Mutations in a minibinder designed against a Micrococcales glycosyltransferase

The target was a glycosyltransferase from Micrococcales, possibly a single domain of it.

Target sequence: MGTPVTVIVPTFNERDNVAELVSRSAAALAGYDAEILFVDDSTDDTAAEVERVAADAAIPVRVIHRAENTGASAVPSWSGSKLRHPTSAS

Starting binder sequence: PEEIKVEIIKKIITRNLKIGLEELKEEGKPPKLIILLISDSLRNIDNEILEKLLEEILKKFAKEYGVRFGFLPPDEEKYEIKEIDIN

Co-folded model of the target and the binder:
Amino acid sequence: MGTPVTVIVPTFNERDNVAELVSRSAAALAGYDAEILFVDDSTDDTAAEVERVAADAAIPVRVIHRAENTGASAVPSWSGSKLRHPTSAS
Amino acid sequence: PEEIKVEIIKKIITRNLKIGLEELKEEGKPPKLIILLISDSLRNIDNEILEKLLEEILKKFAKEYGVRFGFLPPDEEKYEIKEIDIN
């Protein structure tokens, strides 16, 4: 029916703005076959807020949450520790 | 400096746009049009500079991926998509 469109939304610590970003996208794309894909680098609850908003959204909404921010504020990797990295090097 | 902020924003947008595009390719249902929407956390520069930056980034991705791109202007008074024309 409408043209297939994906809205890509990069986010970083934007939990309070998620509902508006979704609403703005839905309003601007009324008449398209639209979906929203958040790409989230946050350290706060932004990804959880996206999931909450998605439940009531007028169009499909989903999120890719990247955990890489653990490296931005973390100490150097531990030698010999097997948290989530099966490599033998640190 | 404002130039350093622009470079940081450019890198973040470019990286996260590529991540989203690769997810869509893996799903096997590429959209006809991809719209970039920039949140307040990534708009810590002048809107006119940001819009020019978005056009530059999206022109490169449009040529590389062969898909139509646009963005929603950061000005909330405009809900109209601005589509990138590479021709």
């Amino acid at each position: 029916m409408g043209t297939p469109v994906t809205v890509i939304v990069p986010t970083f610590n934007e939990r309070d703005n998620v509902a508006e970003l979704v609403s703005r996208s839905a309003a601007a794309l009324a008449g398209y076959d639209a979906e929203i894909l958040f790409v989230d680098d946050s350290t706060d609850d932004t990804a959880a807020e996206v999931e909450r908003v998605a439940a009531d959204a007028a169009i499909p909404v989903r999120v890719i949450h990247r955990a890489e921010n653990t490296g931005a504020s973390a100490v150097p990797s531990w030698s010999g520790s097997k948290l989530r990295h099966p490599t033998s090097a640190s | 400096p404002e130039e350093i902020k622009v470079e940081i924003i450019k890198k973040i947008i470019t990286r996260n746009l590529k991540i989203g595009l690769e997810e869509l390719k893996e799903e096997g249902k590429p959209p006809k049009l991809i719209i970039l929407l920039i949140s307040d956390s990534l708009r810590n520069i002048d809107n006119e500079i940001l819009e020019k930056l978005l056009e530059e980034i999206l022109k490169k991705f449009a040529k590389e991926y062969g898909v139509r791109f646009g963005f929603l202007p950061p000005d909330e008074e405009k809900y109209e998509i601005k589509e990138i024309d590479i021709n």

All structures and binding effects described here were predicted by computation rather than measured in a laboratory.

For the E76Q variant, predicted affinity stayed level with that of the reference (the best design so far, initially the starting binder). Binder loop residue E76 had lain near the like-charged target E20, whereas glutamine made no stable contact. Any relief of repulsion may have been offset by the loss of binder P73's backbone hydrogen bond to target R24. The mutation was not retained.

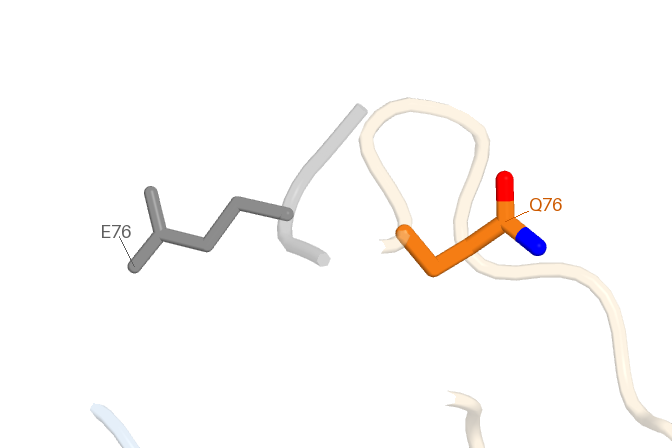
E76Q, with the old binder overlaid on the new pose, the old side chain gray and the new one orange; target residues, blue in other close-ups, are too distant to appear. Dashes in these pictures mark polar contacts in a single prediction; the discussion ignores those that don't recur across predictions.

Together, L17W, L36S and E76V probably lowered affinity, according to the model. In the binder's first helix, W17 reached target P10 as well as I8, but strand residue S36 gave up leucine's contact with P10, and V76 only grazed target R24. Binder K32 and L33 also lost their backbone hydrogen bonds to target P4, suggesting a loosened strand pairing. No single mutation could be blamed, and all were discarded.

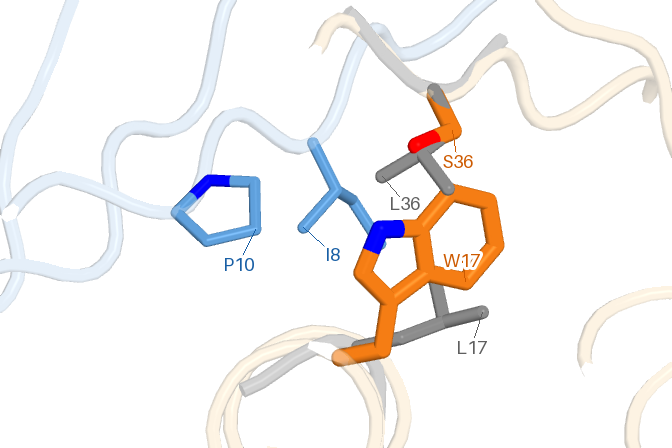
L17W and L36S with target I8 and P10.

The E23R variant's predicted grip on the target was tighter than before, and it became the reference. Glutamate and arginine both rested against target I64 from the binder's first helix. Arginine's longer aliphatic stem might cover that hydrophobic residue better, but no new contact accounted for the gain.

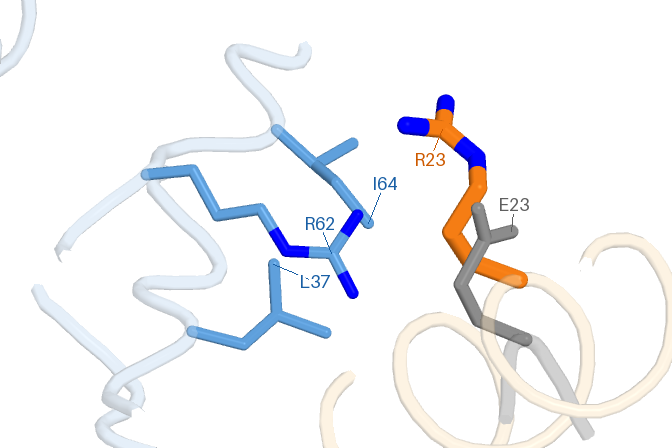
E23R with target L37, R62 and I64.

With N16A, computed binding was essentially unchanged. Alanine at this first-helix position preserved the contacts with target P10 and V39 but gave up asparagine's hydrogen bonds to target D41 and R66. Those bonds therefore appeared dispensable, perhaps because water can satisfy such polar groups equally well. The reference was kept.

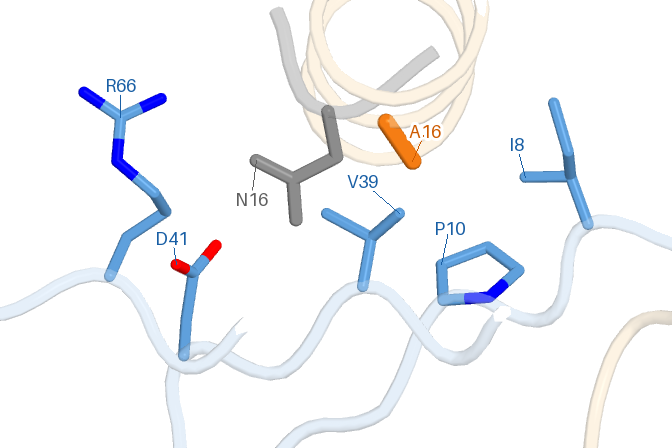
N16A with target I8, P10, V39, D41 and R66.

L33M was predicted to bind about as well as the reference and was not adopted. In the binder's strand, methionine reproduced leucine's contact with target V5 and its backbone hydrogen bonds to target P4 and T6, as expected of a hydrophobic residue of similar size.

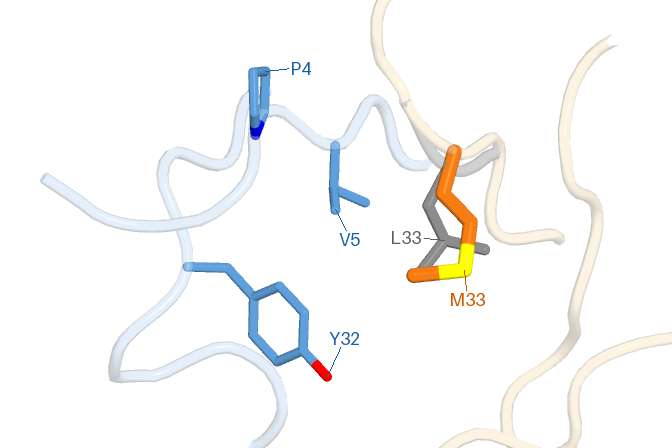
L33M with target P4, V5 and Y32.

For the variant combining I8R, N16A and K32D, predicted affinity rose. Binder position 8, in the first helix, made no lasting target contact before or after, and A16 again lay against target P10 and V39. Loop residue D32 kept lysine's contacts with target T3 and P4, including the backbone hydrogen bond. Since N16A alone had been neutral, the gain presumably involved the other mutations or their combination, though the contacts did not show how. All three were carried forward.

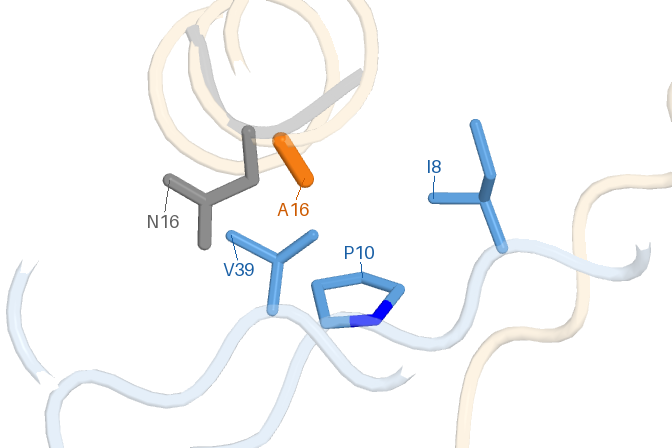
N16A with target I8, P10 and V39, the old binder overlaid on the new pose.

In the model, L33Q probably reduced affinity. Glutamine kept the backbone hydrogen bond to target T6 but lost the one to P4, along with the contact with V5. Because the similarly sized methionine had been tolerated, the polar amide seemed a poor partner for this valine. The binder kept L33.

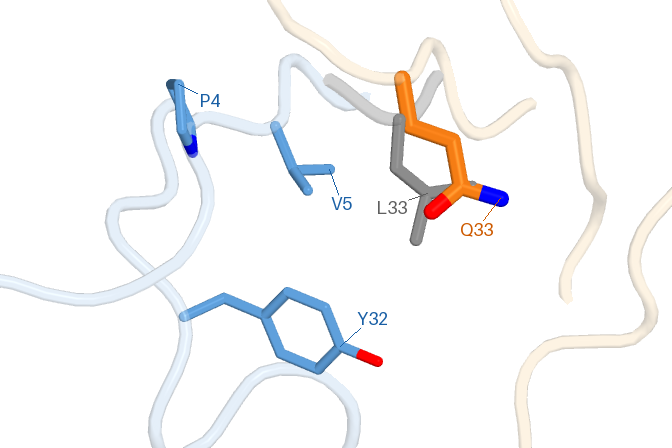
L33Q with target P4, V5 and Y32.

With K11R, L33M and I81L, the modelled grip tightened, and this variant became the reference. Binder position 11, in the first helix, remained without a stable target contact. M33 held target V5 and T6 but lost the hydrogen bond to P4, while loop residue L81 kept target Y32 and released L29. Binder I35 now reached L29, Y79 reached target S25, and the E76 backbone bonded to target R24. This rearrangement may have helped, but could not be assigned to one mutation.

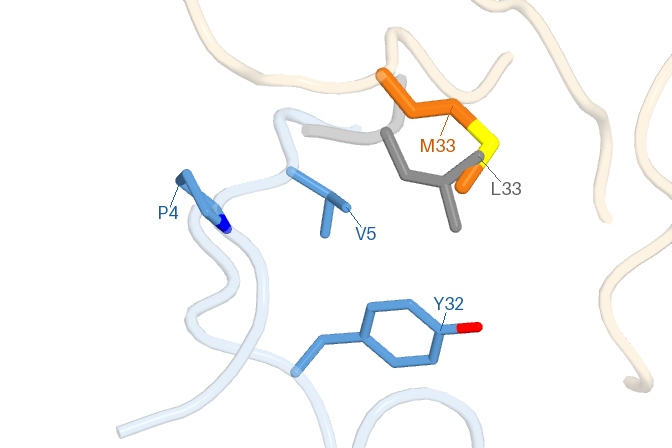
L33M with target P4, V5 and Y32.

Following S39T, predicted binding remained much the same. Threonine, in the loop after the binder's strand, preserved serine's hydrogen bond to target E14 and its contact with target L21. It also leaned against E14 without evident benefit, suggesting that the shared hydroxyl sufficed. S39 was kept.

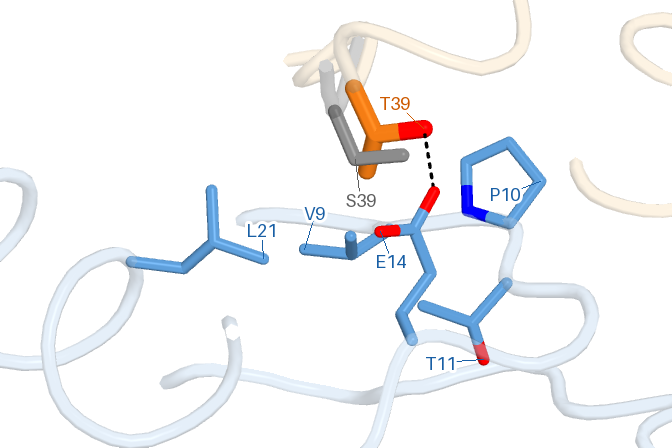
S39T with target V9, P10, T11, E14 and L21.

Compared with the reference, E26R was computed to bind equally well. Neither side chain at this first-helix position engaged the target consistently, which may explain why reversing the charge mattered so little. The mutation was set aside.

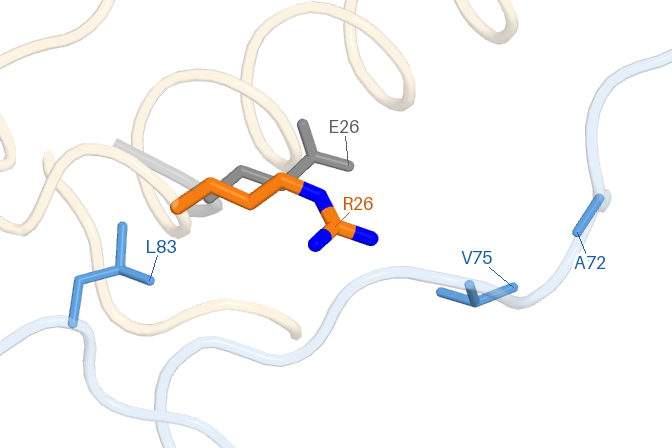
E26R with target A72, V75 and L83.

For the variant carrying E26Y, D32L and Y79W, predicted affinity fell. Binder Y26 formed no stable contact, and L32 matched aspartate's contacts with target T3 and P4. Loop residue W79 added target L21 to tyrosine's partners, R24 and S25, and binder L81 regained target L29. These added contacts left the decline unexplained, and the variant was dropped.

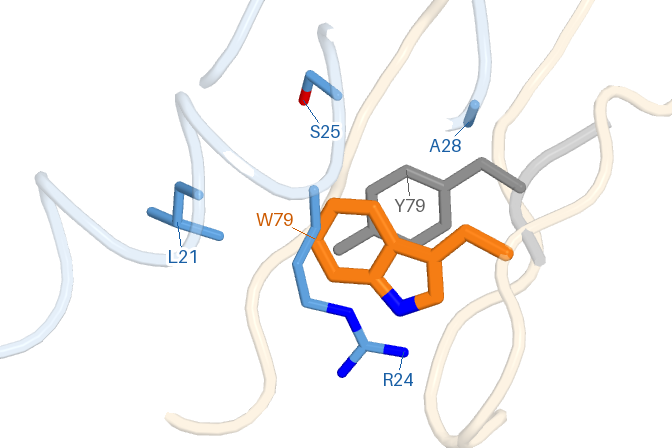
Y79W with target L21, R24, S25 and A28.

According to the model, E2L probably did not alter affinity. Position 2, at the start of the binder's first helix, lay away from the target in both forms. Elsewhere, binder Y79 traded target S25 for A28 and a hydrogen bond to R24, with no apparent net effect. The reference stood.

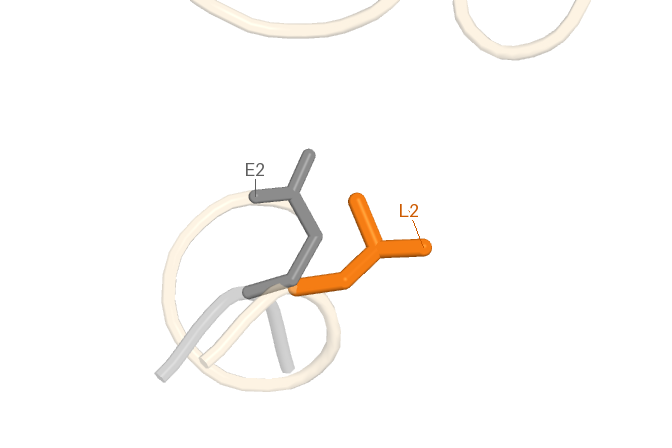
E2L, with no target residue near enough to be drawn.

The K63R variant's predicted hold was neither tighter nor looser than before. This exchange in the binder's second helix conserved the positive charge, and neither residue made a lasting target contact. It was not carried forward.

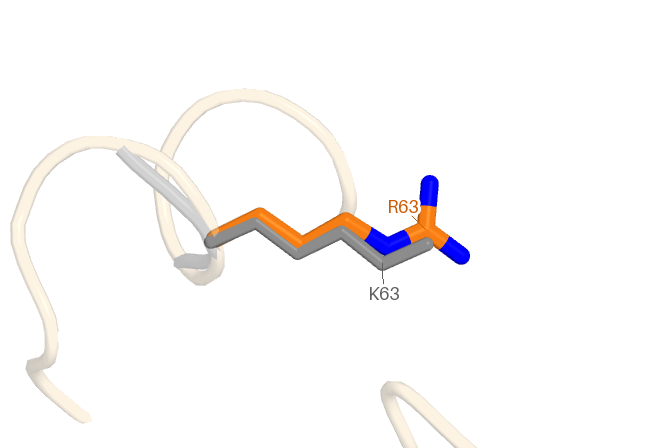
K63R, with the old binder overlaid on the new pose and no target residue near enough to be drawn.

With R8K, I34M and E77A, computed binding deteriorated. Binder position 8 stayed out of contact, and strand residue M34 met target I8 as isoleucine had. Loop residue A77 only brushed target R24, to which the E77 backbone had been hydrogen-bonded. Binder I12 and I38 also withdrew from target P10, so poorer burial of that proline may have contributed. None of the mutations was kept.

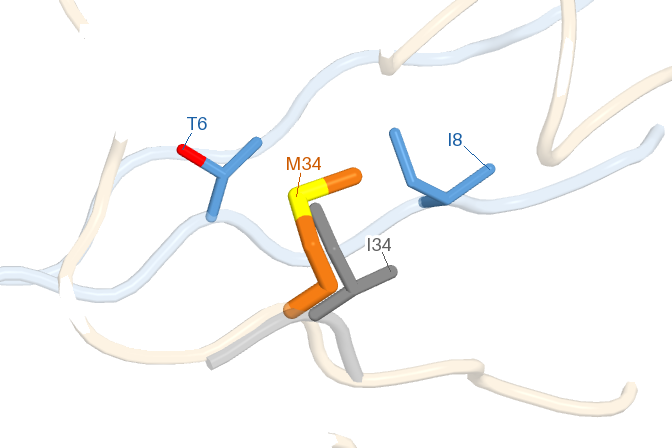
I34M with target T6 and I8.

Relative to the reference, the combination of K29V, L36G and L42A was predicted to bind far worse. Binder loop position 29 had no stable contact in either form, while A42 lost leucine's contact with target P10. The pose shifted, and G36 formed backbone hydrogen bonds to target T6 and I8, the partners of binder I35 in the reference. The strand had apparently slipped in register, possibly helped by glycine's flexibility, although no mutation was tested alone. The variant was rejected.

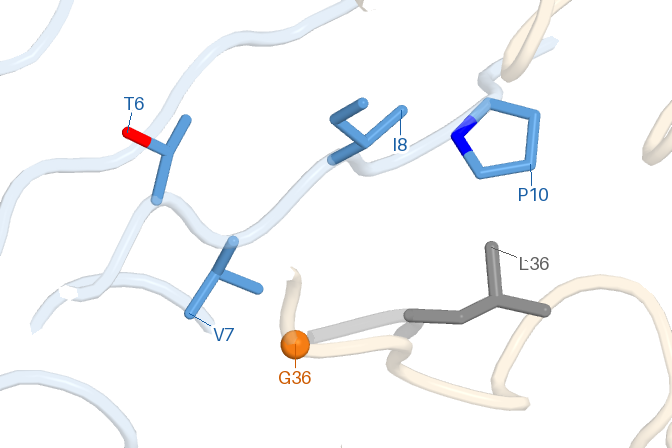
L36G with target T6, V7, I8 and P10.

For the I35K, S41N and L72Y variant, predicted affinity dropped sharply. Binder K35 kept the strand's backbone hydrogen bonds but placed a charged side chain among target V5, V7 and L29, a plausible cost. Loop residue N41 exchanged serine's hydrogen bond to target E14 for one to the target N13 backbone, and loop position 72 remained marginal to the interface. Binder M33 also lost target V5. The individual effects were not resolved, and the reference was retained.

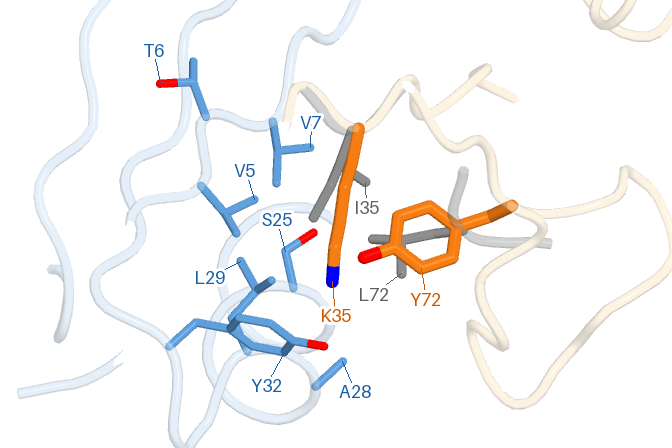
I35K and L72Y with target V5, T6, V7, S25, A28, L29 and Y32.

On its own, I35A probably lowered affinity in the model and was discarded. Alanine preserved the backbone hydrogen bonds to target T6 and I8 and still touched V7, but no longer reached V5 or L29. Binder M33 again lost V5. Backbone pairing thus seemed insufficient without a hydrophobic side chain large enough to fill this site.

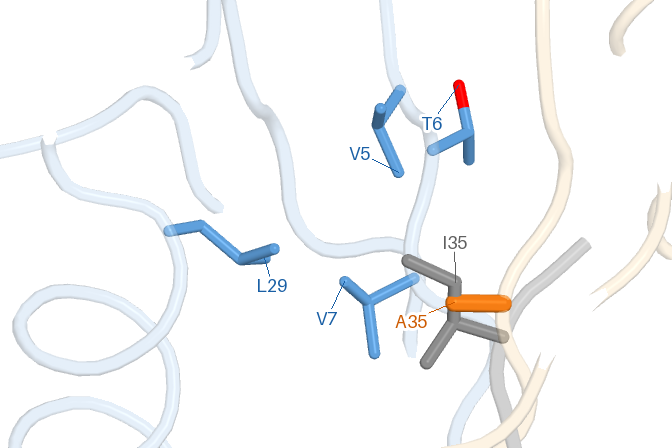
I35A with target V5, T6, V7 and L29.

The best design overall carried I8R, K11R, N16A, E23R, K32D, L33M and I81L. It was predicted to bind far better than the starting binder, with a confidently modelled interface.

Final binder sequence: PEEIKVERIKRIITRALKIGLERLKEEGKPPDMIILLISDSLRNIDNEILEKLLEEILKKFAKEYGVRFGFLPPDEEKYELKEIDIN

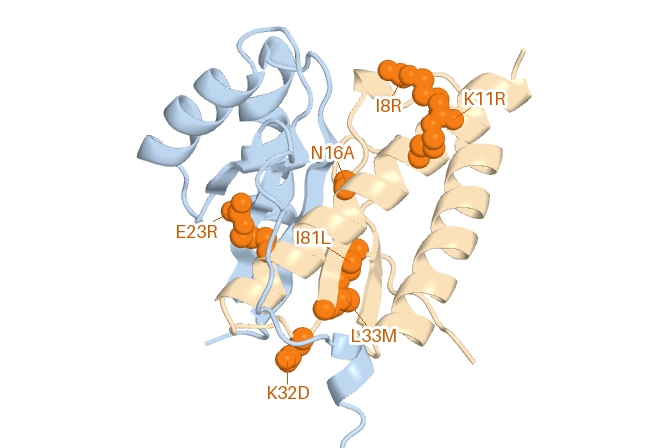
The final complex, with the target pale blue, the binder pale orange and the side chains that differ from the start as orange spheres.

Overall, the predictions favored a binder that paired its backbone with target P4, T6 and I8 through positions 32, 33, 35 and 37. Single mutations supported leucine or methionine at binder position 33, against target V5, and a bulky hydrophobe such as isoleucine at 35, against target V5, V7 and L29. In the first helix, arginine was preferred to glutamate at 23, beside target I64, despite the nearby target R62, and alanine sufficed at 16.

Other features of the best design were not tested individually. Hydrophobic binder residues I12, I38 and L42 covered target P10, I19 met target V39 and I64, and Y79 and L81 lay against target R24, S25 and Y32. Binder R15 and E27 formed salt bridges with target D41 and R62, respectively, while hydroxyl side chains at 39 and 41 bonded to target E14.

The predictions disfavored glutamine at binder position 33, alanine at 35, and combinations that put lysine at 35, put serine or glycine at 36, or uncovered target P10. Single mutations at the non-contacting binder positions 2, 26 and 63 offered no predicted gain.